# Mutating a minibinder against a type II haloacid dehalogenase

The target is a type II haloacid dehalogenase from Ustilaginales.

Target sequence: MSSEGSSIMDRVEVLYFDVFGTVVDYVDTVTKALRWEIANTAIADASVLQALQQDYDWRYFTLMWRQQYKLETKRLADIGNPDKVTVDQMHMNALNRLIADLPLAPGKESSRAVAHHATKAVSKALDQAWTQDVRERLNFTWHLLEPWADSVAGLQALKAHFKLGTLTNGNLNLMVDMAKHANLAWDFVLTADMMGSFKPDPLMYRKAMQLFDIQLEADAHKACMVAAHLYDLEAAKACGMTTVFISSRPTEDQLPAEGKPGYVDLVVADLLELAQFIR

Starting binder sequence: MKDYYEMSEEEKREIQDKIVKVADDGDIKAIDKFVEKYDSEEINKIIEVGVILAMIYNAAFKNDEEKREKYLERLEALGEKYDLDEDEDE

The predicted pose of the binder on its target:
Amino acid sequence: MSSEGSSIMDRVEVLYFDVFGTVVDYVDTVTKALRWEIANTAIADASVLQALQQDYDWRYFTLMWRQQYKLETKRLADIGNPDKVTVDQMHMNALNRLIADLPLAPGKESSRAVAHHATKAVSKALDQAWTQDVRERLNFTWHLLEPWADSVAGLQALKAHFKLGTLTNGNLNLMVDMAKHANLAWDFVLTADMMGSFKPDPLMYRKAMQLFDIQLEADAHKACMVAAHLYDLEAAKACGMTTVFISSRPTEDQLPAEGKPGYVDLVVADLLELAQFIR
Amino acid sequence: MKDYYEMSEEEKREIQDKIVKVADDGDIKAIDKFVEKYDSEEINKIIEVGVILAMIYNAAFKNDEEKREKYLERLEALGEKYDLDEDEDE
């Protein structure tokens, strides 16, 4: 256990968690729901159905679905979200676009059979077969994500020594459902729809600190952002927060080859390792 | 170095994950850095085409027509570089 890491964590009073990918694993849950849905879908053209059931990469669909949400939140952080779009709405909008124009997974683009099945005809058949009720069921899967193996125990251990909760771009209803499903014992839930912006807008981080009477600049190190995404930590550090990178999440960010960025104060594999610095 | 189709499922997933992450950055030069790890034309083709296709998709989602056109030009160049045959059945 590093004495430097314990020294860093000794000054922290409040932990703010990124949720998607950091605390919960979305890839397996969402991919399984997509595979179940296509397995129970009727499409008259047998070759199209076989392409979707046997050949199409639904894991890649999941990754692209997540990616479209991330792009949208960055855009709305820049412009202030005038239409008050929630992450649930972003997920639905992205799902509709992905169904209408199926993304082609890497390694499939060199095959004529796969390129043919990922054409307009395959997307059109899926678009017709997956009605609004199906899409609502699929979209609700984001409320039913499973925690990483360390998350529940790690949060419980950290909670004994810190006030802790979310600072997430997700909407409140989504986060409450997810916390109940995954047994995530937050002290507080701070969400984009409550806060009026999206990360990485500095307003998100500054309001989060002010809610706990943490003075910007003088005391910002008492607030700690915990995330598996480097852009989030960079924005948090720019507001003066202590920053912890979770490095073990395979579908999320990886440290640069050059090493730990200057805006990252501590790297840990998971939440159980972070809890080791409380001694 | 293994060719793509000899790779384990974990290795393929790692490439897939990195393609999505590099495409998120939107920096075409990052593709060159990505392929430096590999010594295989087959793997380089998969990575370069995969990243550009994901970038096109992302640009369309953002309604960024200027970037979309830029990435389409790169895709055409990759098609010539790798002699991709796009015979389409309507």
């Amino acid at each position: 256990m590093s004495s430097e890491g314990s020294s860093i964590m000794d000054r922290v009073e409040v932990l703010y968690f990124d949720v998607f990918g950091t605390v919960v694993d979305y890839v397996d849950t969402v991919t399984k729901a997509l595979r179940w849905e296509i397995a129970n879908t009727a499409i008259a053209d047998a070759s199209v159905l076989q392409a979707l059931q046997q050949d199409y990469d639904w894991r890649y669909f999941t990754l692209m679905w997540r990616q479209q949400y991330k792009l949208e939140t960055k855009r709305l952080a820049d412009i202030g979200n005038p239409d008050k779009v929630t992450v649930d709405q972003m997920h639905m909008n992205a799902l509709n676009r992905l169904i209408a124009d199926l993304p082609l997974a890497p390694g499939k683009e060199s095959s004529r059979a796969v390129a043919h099945h990922a054409t307009k005809a395959v997307s059109k058949a899926l678009d017709q077969a997956w009605t609004q009720d199906v899409r609502e069921r699929l979209n609700f899967t984001w409320h039913l994500l499973e925690p990483w193996a360390d998350s529940v125990a790690g949060l419980q251990a950290l909670k004994a020594h810190f006030k802790l909760g979310t600072l997430t771009n997700g909407n409140l209803n989504l986060m409450v459902d997810m916390a109940k499903h995954a047994n995530l014992a937050w002290d507080f839930v701070l969400t984009a729809d409550m806060m009026g912006s999206f990360k990485p807008d500095p307003l998100m981080y500054r309001k989060a600190m002010q809610l706990f009477d943490i003075q910007l600049e003088a005391d910002a190190h008492k607030a700690c952002m915990v995330a598996a995404h480097l852009y989030d930590l960079e924005a948090a550090k720019a507001c003066g927060m202590t920053t912890v990178f979770i490095s073990s999440r395979p579908t999320e960010d990886q440290l640069p080859a050059e090493g730990k960025p200057g805006y990252v104060d501590l790297v840990v594999a998971d939440l159980l390792e972070l809890a080791q610095f409380i001694r | 170095m293994k060719d793509y189709y000899e790779m384990s499922e974990e290795e393929k997933r790692e490439i897939q994950d990195k393609i999505v992450k590099v495409a998120d950055d939107g920096d075409i030069k990052a593709i060159d850095k990505f392929v430096e790890k590999y010594d295989s034309e087959e793997i380089n083709k998969i990575i370069e085409v995969g990243v550009i296709l994901a970038m096109i998709y992302n640009a369309a989602f953002k309604n960024d027509e200027e970037k979309r056109e830029k990435y389409l030009e790169r895709l055409e160049a990759l098609g010539e570089k790798y002699d991709l045959d796009e015979d389409e059945d309507e």

All structures and outcomes here are computed predictions, not experimental measurements.

## Round 1: Lys62Met

Predicted binding after Lys62Met is far better than that of the starting design. Lys62, on the binder's third helix, rests against target Leu71. Methionine keeps that contact and also reaches target Arg75. A flexible, uncharged side chain plausibly suits this spot because it can cover the leucine and the arginine's hydrocarbon stem without bringing a second positive charge close. The variant becomes the parent, the design on which further mutations are made.

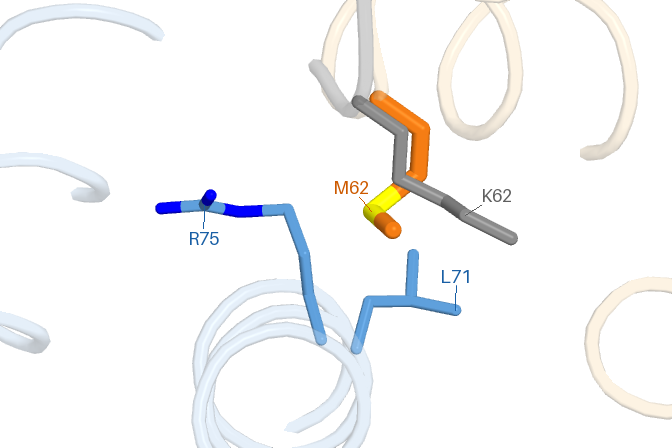
Binder Lys62Met beside target Leu71 and Arg75, with the old side chain in gray, the new one in orange and the target's residues in blue. Each close-up shows one of several predicted models, with close polar atoms joined by dashes; the text goes by what most predictions agree on, which may be fewer bonds.

## Round 2: Lys21Pro

The Lys21Pro variant's predicted affinity is lower than the parent's. Lys21, in the binder's first helix, forms a salt bridge with target Asp253, whereas proline only grazes Thr251. Nearby, binder Gln16 loses its hydrogen bonds to target Asp57 and Arg59 and its contact with Tyr60, turning toward Pro106 and Lys108 instead. Proline cannot donate a backbone hydrogen bond, so a disturbed helix may add to the cost of the lost charge pair. Lys21 stays.

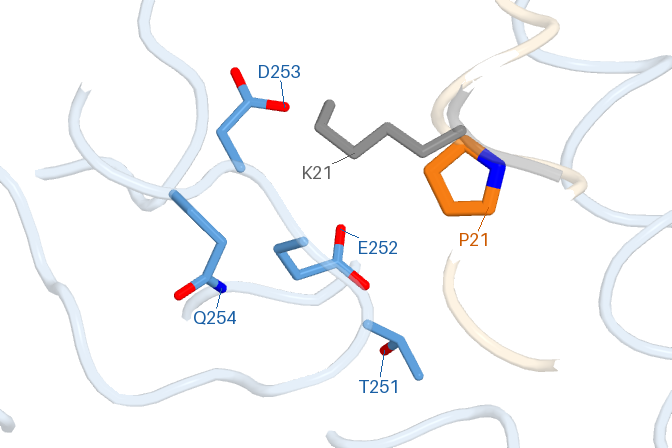
Binder Lys21Pro with target Thr251, Glu252, Asp253 and Gln254.

## Round 3: Phe61Leu

The modelled complex bearing Phe61Leu is likely much looser than the parent's. Both side chains lie against target Gln68 and Arg97 from the third helix, so the contact partners alone do not explain the drop. One inference is that the broad, flat ring covers these long polar side chains better than a smaller, branched leucine can. Phe61 is kept.

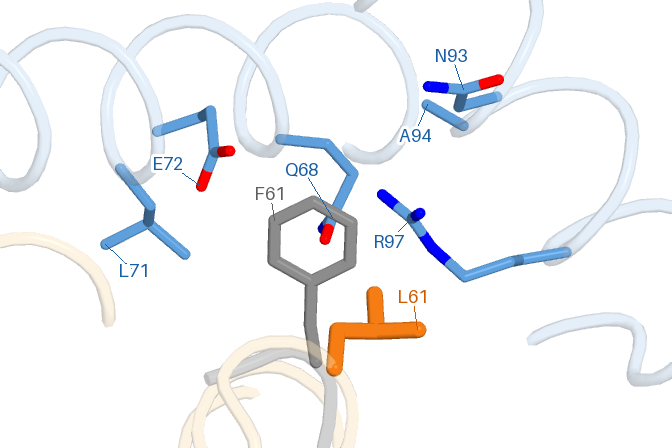
Binder Phe61Leu among target residues including Gln68, Ala94 and Arg97.

## Round 4: Asp17Asn

With Asp17Asn, predicted binding appears enhanced. Asp17, on the first helix, makes a salt bridge with target Arg59. Asparagine holds the same arginine through a hydrogen bond, adds another to the backbone of target Pro250 and sits against Thr251. Unlike a carboxylate, an amide can both donate and accept hydrogen bonds, which probably lets it link the target's helix and loop. The mutation joins Met62 in the new parent.

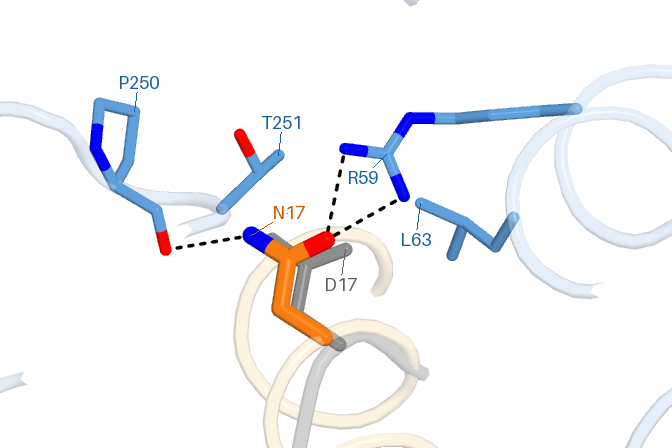
Binder Asp17Asn with target Arg59, Leu63, Pro250 and Thr251.

## Round 5: Asn58His

For binding to the target, Asn58His is predicted to be detrimental. Asn58, on the third helix, hydrogen-bonds to target Gln68 and touches Leu71. Histidine retains that bond and contact while extending to Met64 and Gln67, but the backbone of binder Phe61 loses its hydrogen bond to target Arg97. The larger ring may nudge the helix out of place, so touching more of the target brings no gain. Asn58 remains.

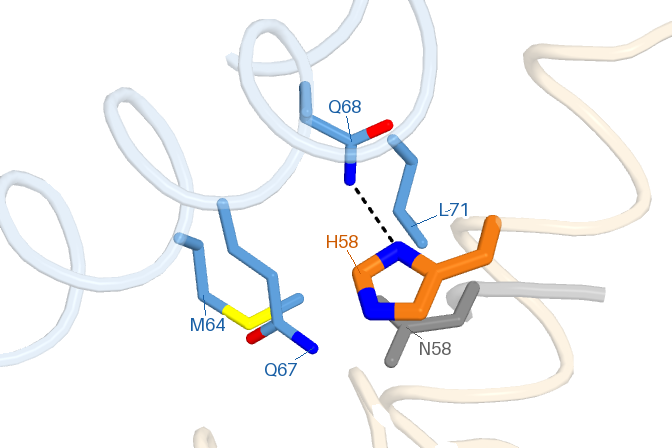
Binder Asn58His with target Met64, Gln67, Gln68 and Leu71.

## Round 6: Val49Ile/Asn63Asp

In the Val49Ile/Asn63Asp variant, modelled recognition of the target is essentially intact. Neither valine nor isoleucine at position 49, in the third helix, makes a lasting target contact in this comparison. Asn63, in the loop after that helix, only brushes target Arg97, and aspartate forms no stable pairing with it. These conservative changes seem too peripheral to matter, and neither is carried forward.

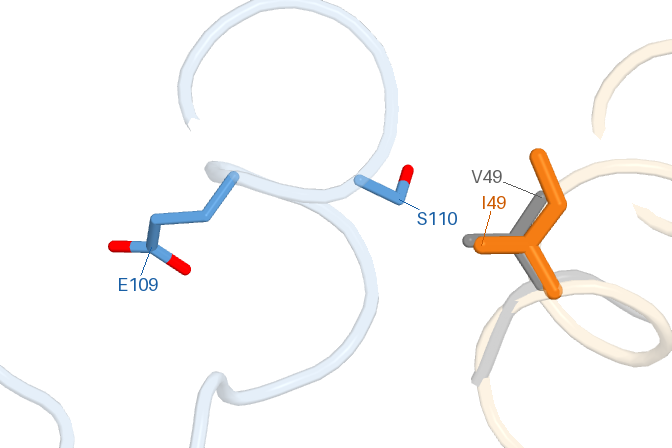
Binder Val49Ile near target Glu109 and Ser110.

## Round 7: Val20Thr

Computed binding after Val20Thr is worse than the parent's. Val20 projects from the first helix onto target Tyr60, Leu63 and Gln67. Threonine has nearly the same shape but replaces a methyl group with a hydroxyl, and the Gln67 contact disappears. A polar group with no new hydrogen-bond partner is probably a poor match for the tyrosine and leucine surface. The parent keeps valine.

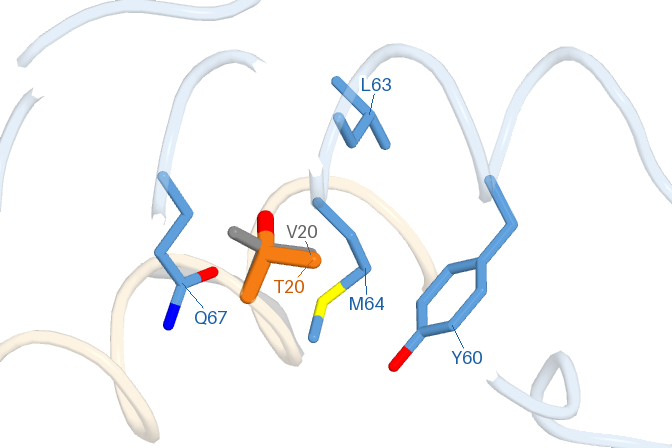
Binder Val20Thr with target Tyr60, Leu63, Met64 and Gln67.

## Round 8: Asn17Phe

The Asn17Phe variant's predicted affinity is far below the parent's. Phenylalanine still meets target Thr251 and gains Leu63, but it cannot reproduce the hydrogen bonds to Arg59 and the Pro250 backbone. Together with round 4, this suggests that the site rewards a small polar group with well-placed partners more than added hydrophobic surface. Asn17 is retained.

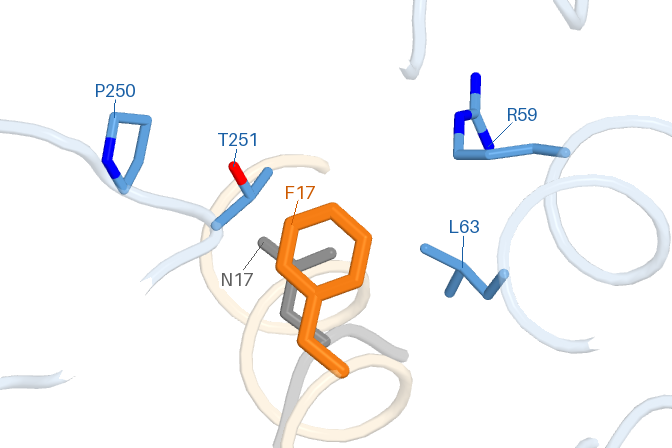
Binder Asn17Phe with target Arg59, Leu63, Pro250 and Thr251.

## Round 9: Tyr5Leu/Gln16His

The complex bearing Tyr5Leu/Gln16His is expected to be much looser than the parent's. Position 5, in the binder's opening loop, has no persistent target contact with either side chain here. Gln16 hydrogen-bonds to target Asp57 and Arg59 while lying against Tyr60 and Leu63. Histidine touches Tyr60 and Pro106 and makes neither bond. Losing the flexible amide is the likelier cause, although the paired mutations cannot be separated. Both are dropped.

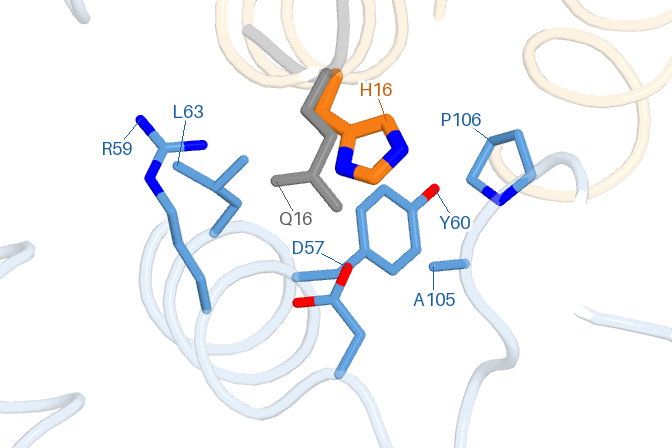
Binder Gln16His among target residues including Asp57, Arg59, Tyr60, Leu63 and Pro106.

## Round 10: Arg13Trp

With Arg13Trp, predicted binding appears greatly diminished. Arg13, on the first helix, lies against target Arg59 despite their like charges. Tryptophan removes that repulsion and keeps the contact, and binder Tyr5 now touches target Gly107. These contacts do not account for the loss. The bulky indole may be hard to accommodate beside an arginine that also engages binder Gln16 and Asn17. The parent is unchanged.

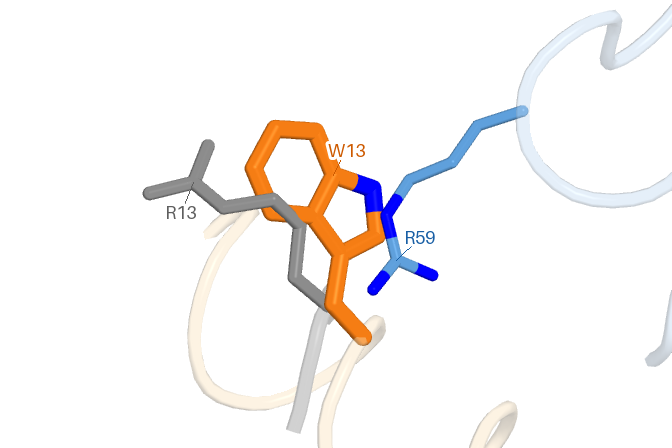
Binder Arg13Trp beside target Arg59.

## Round 11: Asp24Glu/Ala60Asp

For binding to the target, Asp24Glu/Ala60Asp is predicted to be beneficial. Asp24, on the first helix, hydrogen-bonds to target Gln67 and pairs with Lys74. The longer glutamate still rests on Gln67 but makes its salt bridge with Lys70. The backbone of binder Val20 now hydrogen-bonds to Gln67, and binder Lys21 comes near the like charge of Lys70.

On the third helix, Ala60 has a backbone hydrogen bond to target Arg97, whereas Asp60 makes only glancing contact. The rearrangement around Gln67 and Lys70 could explain the gain, but neither mutation is tested alone. Both enter the new parent.

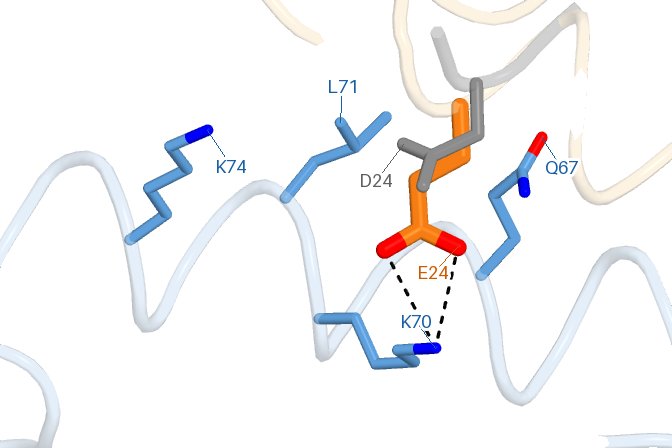
Binder Asp24Glu with target Gln67, Lys70, Leu71 and Lys74.

## Round 12: Leu53Arg

In the Leu53Arg variant, predicted recognition of the target is about the same as in the parent. Leu53, on the third helix, scarcely reaches target Glu109, and arginine forms a salt bridge with it. Elsewhere, binder Lys21 no longer nestles against target Asp253. The changes may offset each other, or the new ion pair may barely repay the cost of displacing water. Leucine stays.

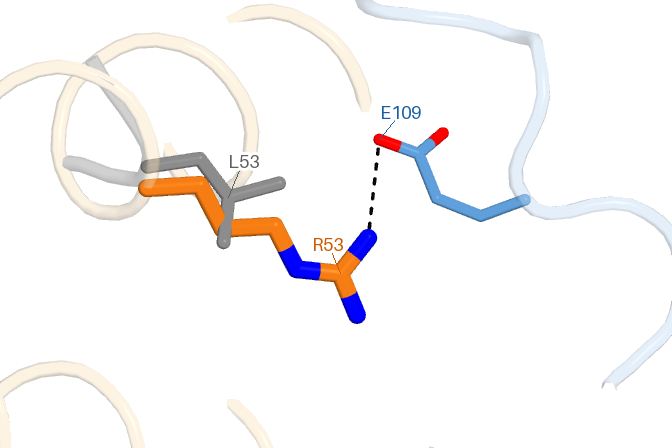
Binder Leu53Arg beside target Glu109.

## Round 13: Arg13Asn/Arg74Tyr

Computed binding after Arg13Asn/Arg74Tyr is on par with the parent's. Asn13 keeps the contact with target Arg59 without the charge repulsion, and binder Lys21 is no longer close to target Lys70. Position 74, on the fourth helix, makes no sustained target contact as either residue. Unless the mutations compensate for each other, position 13 does not need arginine, which points to tryptophan's bulk as the problem in round 10. Neither change is adopted.

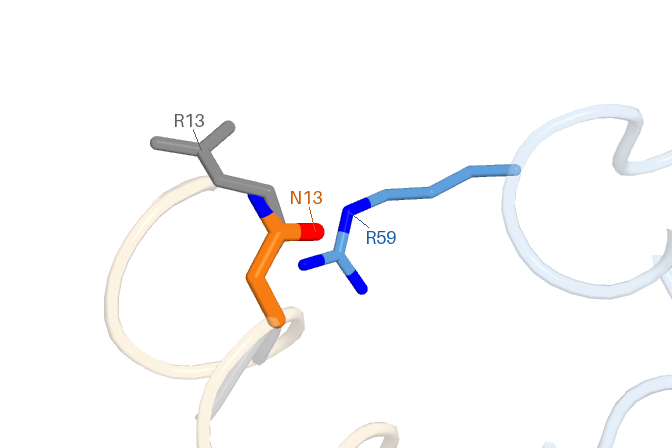
Binder Arg13Asn beside target Arg59.

## Round 14: Ala23Glu/Tyr57Leu

The Ala23Glu/Tyr57Leu variant's predicted affinity is far lower than the parent's. The variant cannot be placed reliably on the target, so its contacts are unknown. In the parent, Ala23 on the first helix just skims target Gln67. Tyr57, on the third, lies among target Met64, Gln68, Leu98, Asp101 and Pro103 and hydrogen-bonds to the Asp101 backbone. Leucine lacks both the ring and the hydroxyl, making a lost anchor a reasonable explanation, though a larger, charged residue at 23 could contribute. Both are discarded.

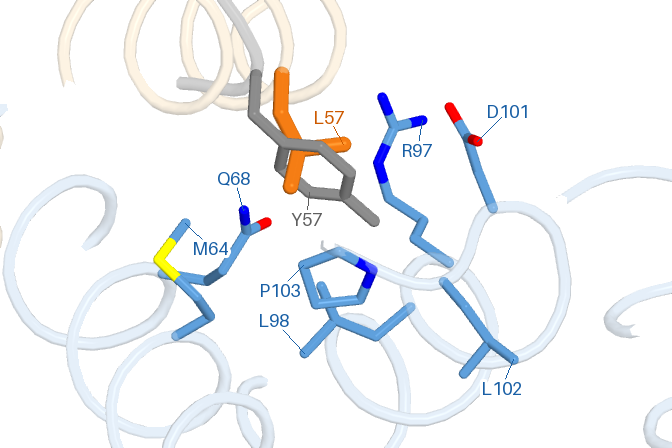
Binder Tyr57Leu among target residues including Met64, Gln68, Leu98, Asp101 and Pro103.

## The resulting design

The best design is the round 11 variant, carrying Asp17Asn/Asp24Glu/Ala60Asp/Lys62Met. Its interface is modelled with confidence, and it is predicted to bind far better than the starting design.

Final binder sequence: MKDYYEMSEEEKREIQNKIVKVAEDGDIKAIDKFVEKYDSEEINKIIEVGVILAMIYNADFMNDEEKREKYLERLEALGEKYDLDEDEDE

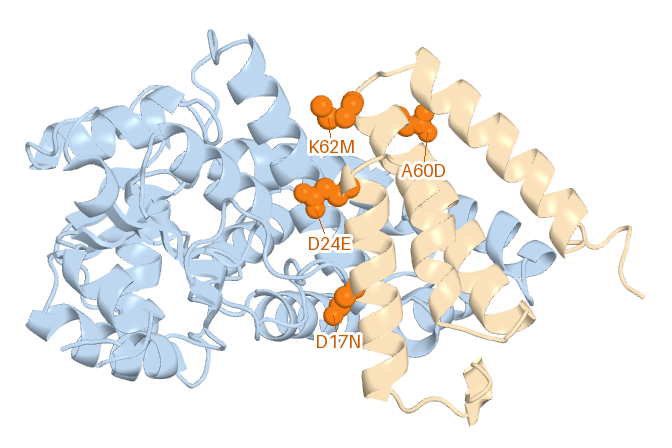
The whole final complex, with the target in pale blue, the binder in pale orange and the side chains that differ from the start as orange spheres.

## What this target asks of a binder

The predictions favor an interface carried by the binder's first and third helices. On the first, they favor amides at 16 and 17 to hydrogen-bond with target Asp57, Arg59 and the Pro250 backbone, and nonpolar Val20 against Tyr60 and Leu63. Lys21 suits target Asp253, and Glu24 pairs with Lys70, although its benefit is seen only together with Asp60.

On the third helix, they favor aromatic Tyr57 in the site around target Met64 and Leu98, compact Asn58 at Gln68, aromatic Phe61 against Gln68 and Arg97, and uncharged Met62 over Leu71 and Arg75.

The changes to avoid are large rings at 13 and 17, histidine at 58 and probably at 16, a hydroxyl at 20, proline at 21, and leucine at 61 and probably at 57. An extra contact or salt bridge does not by itself improve predicted binding.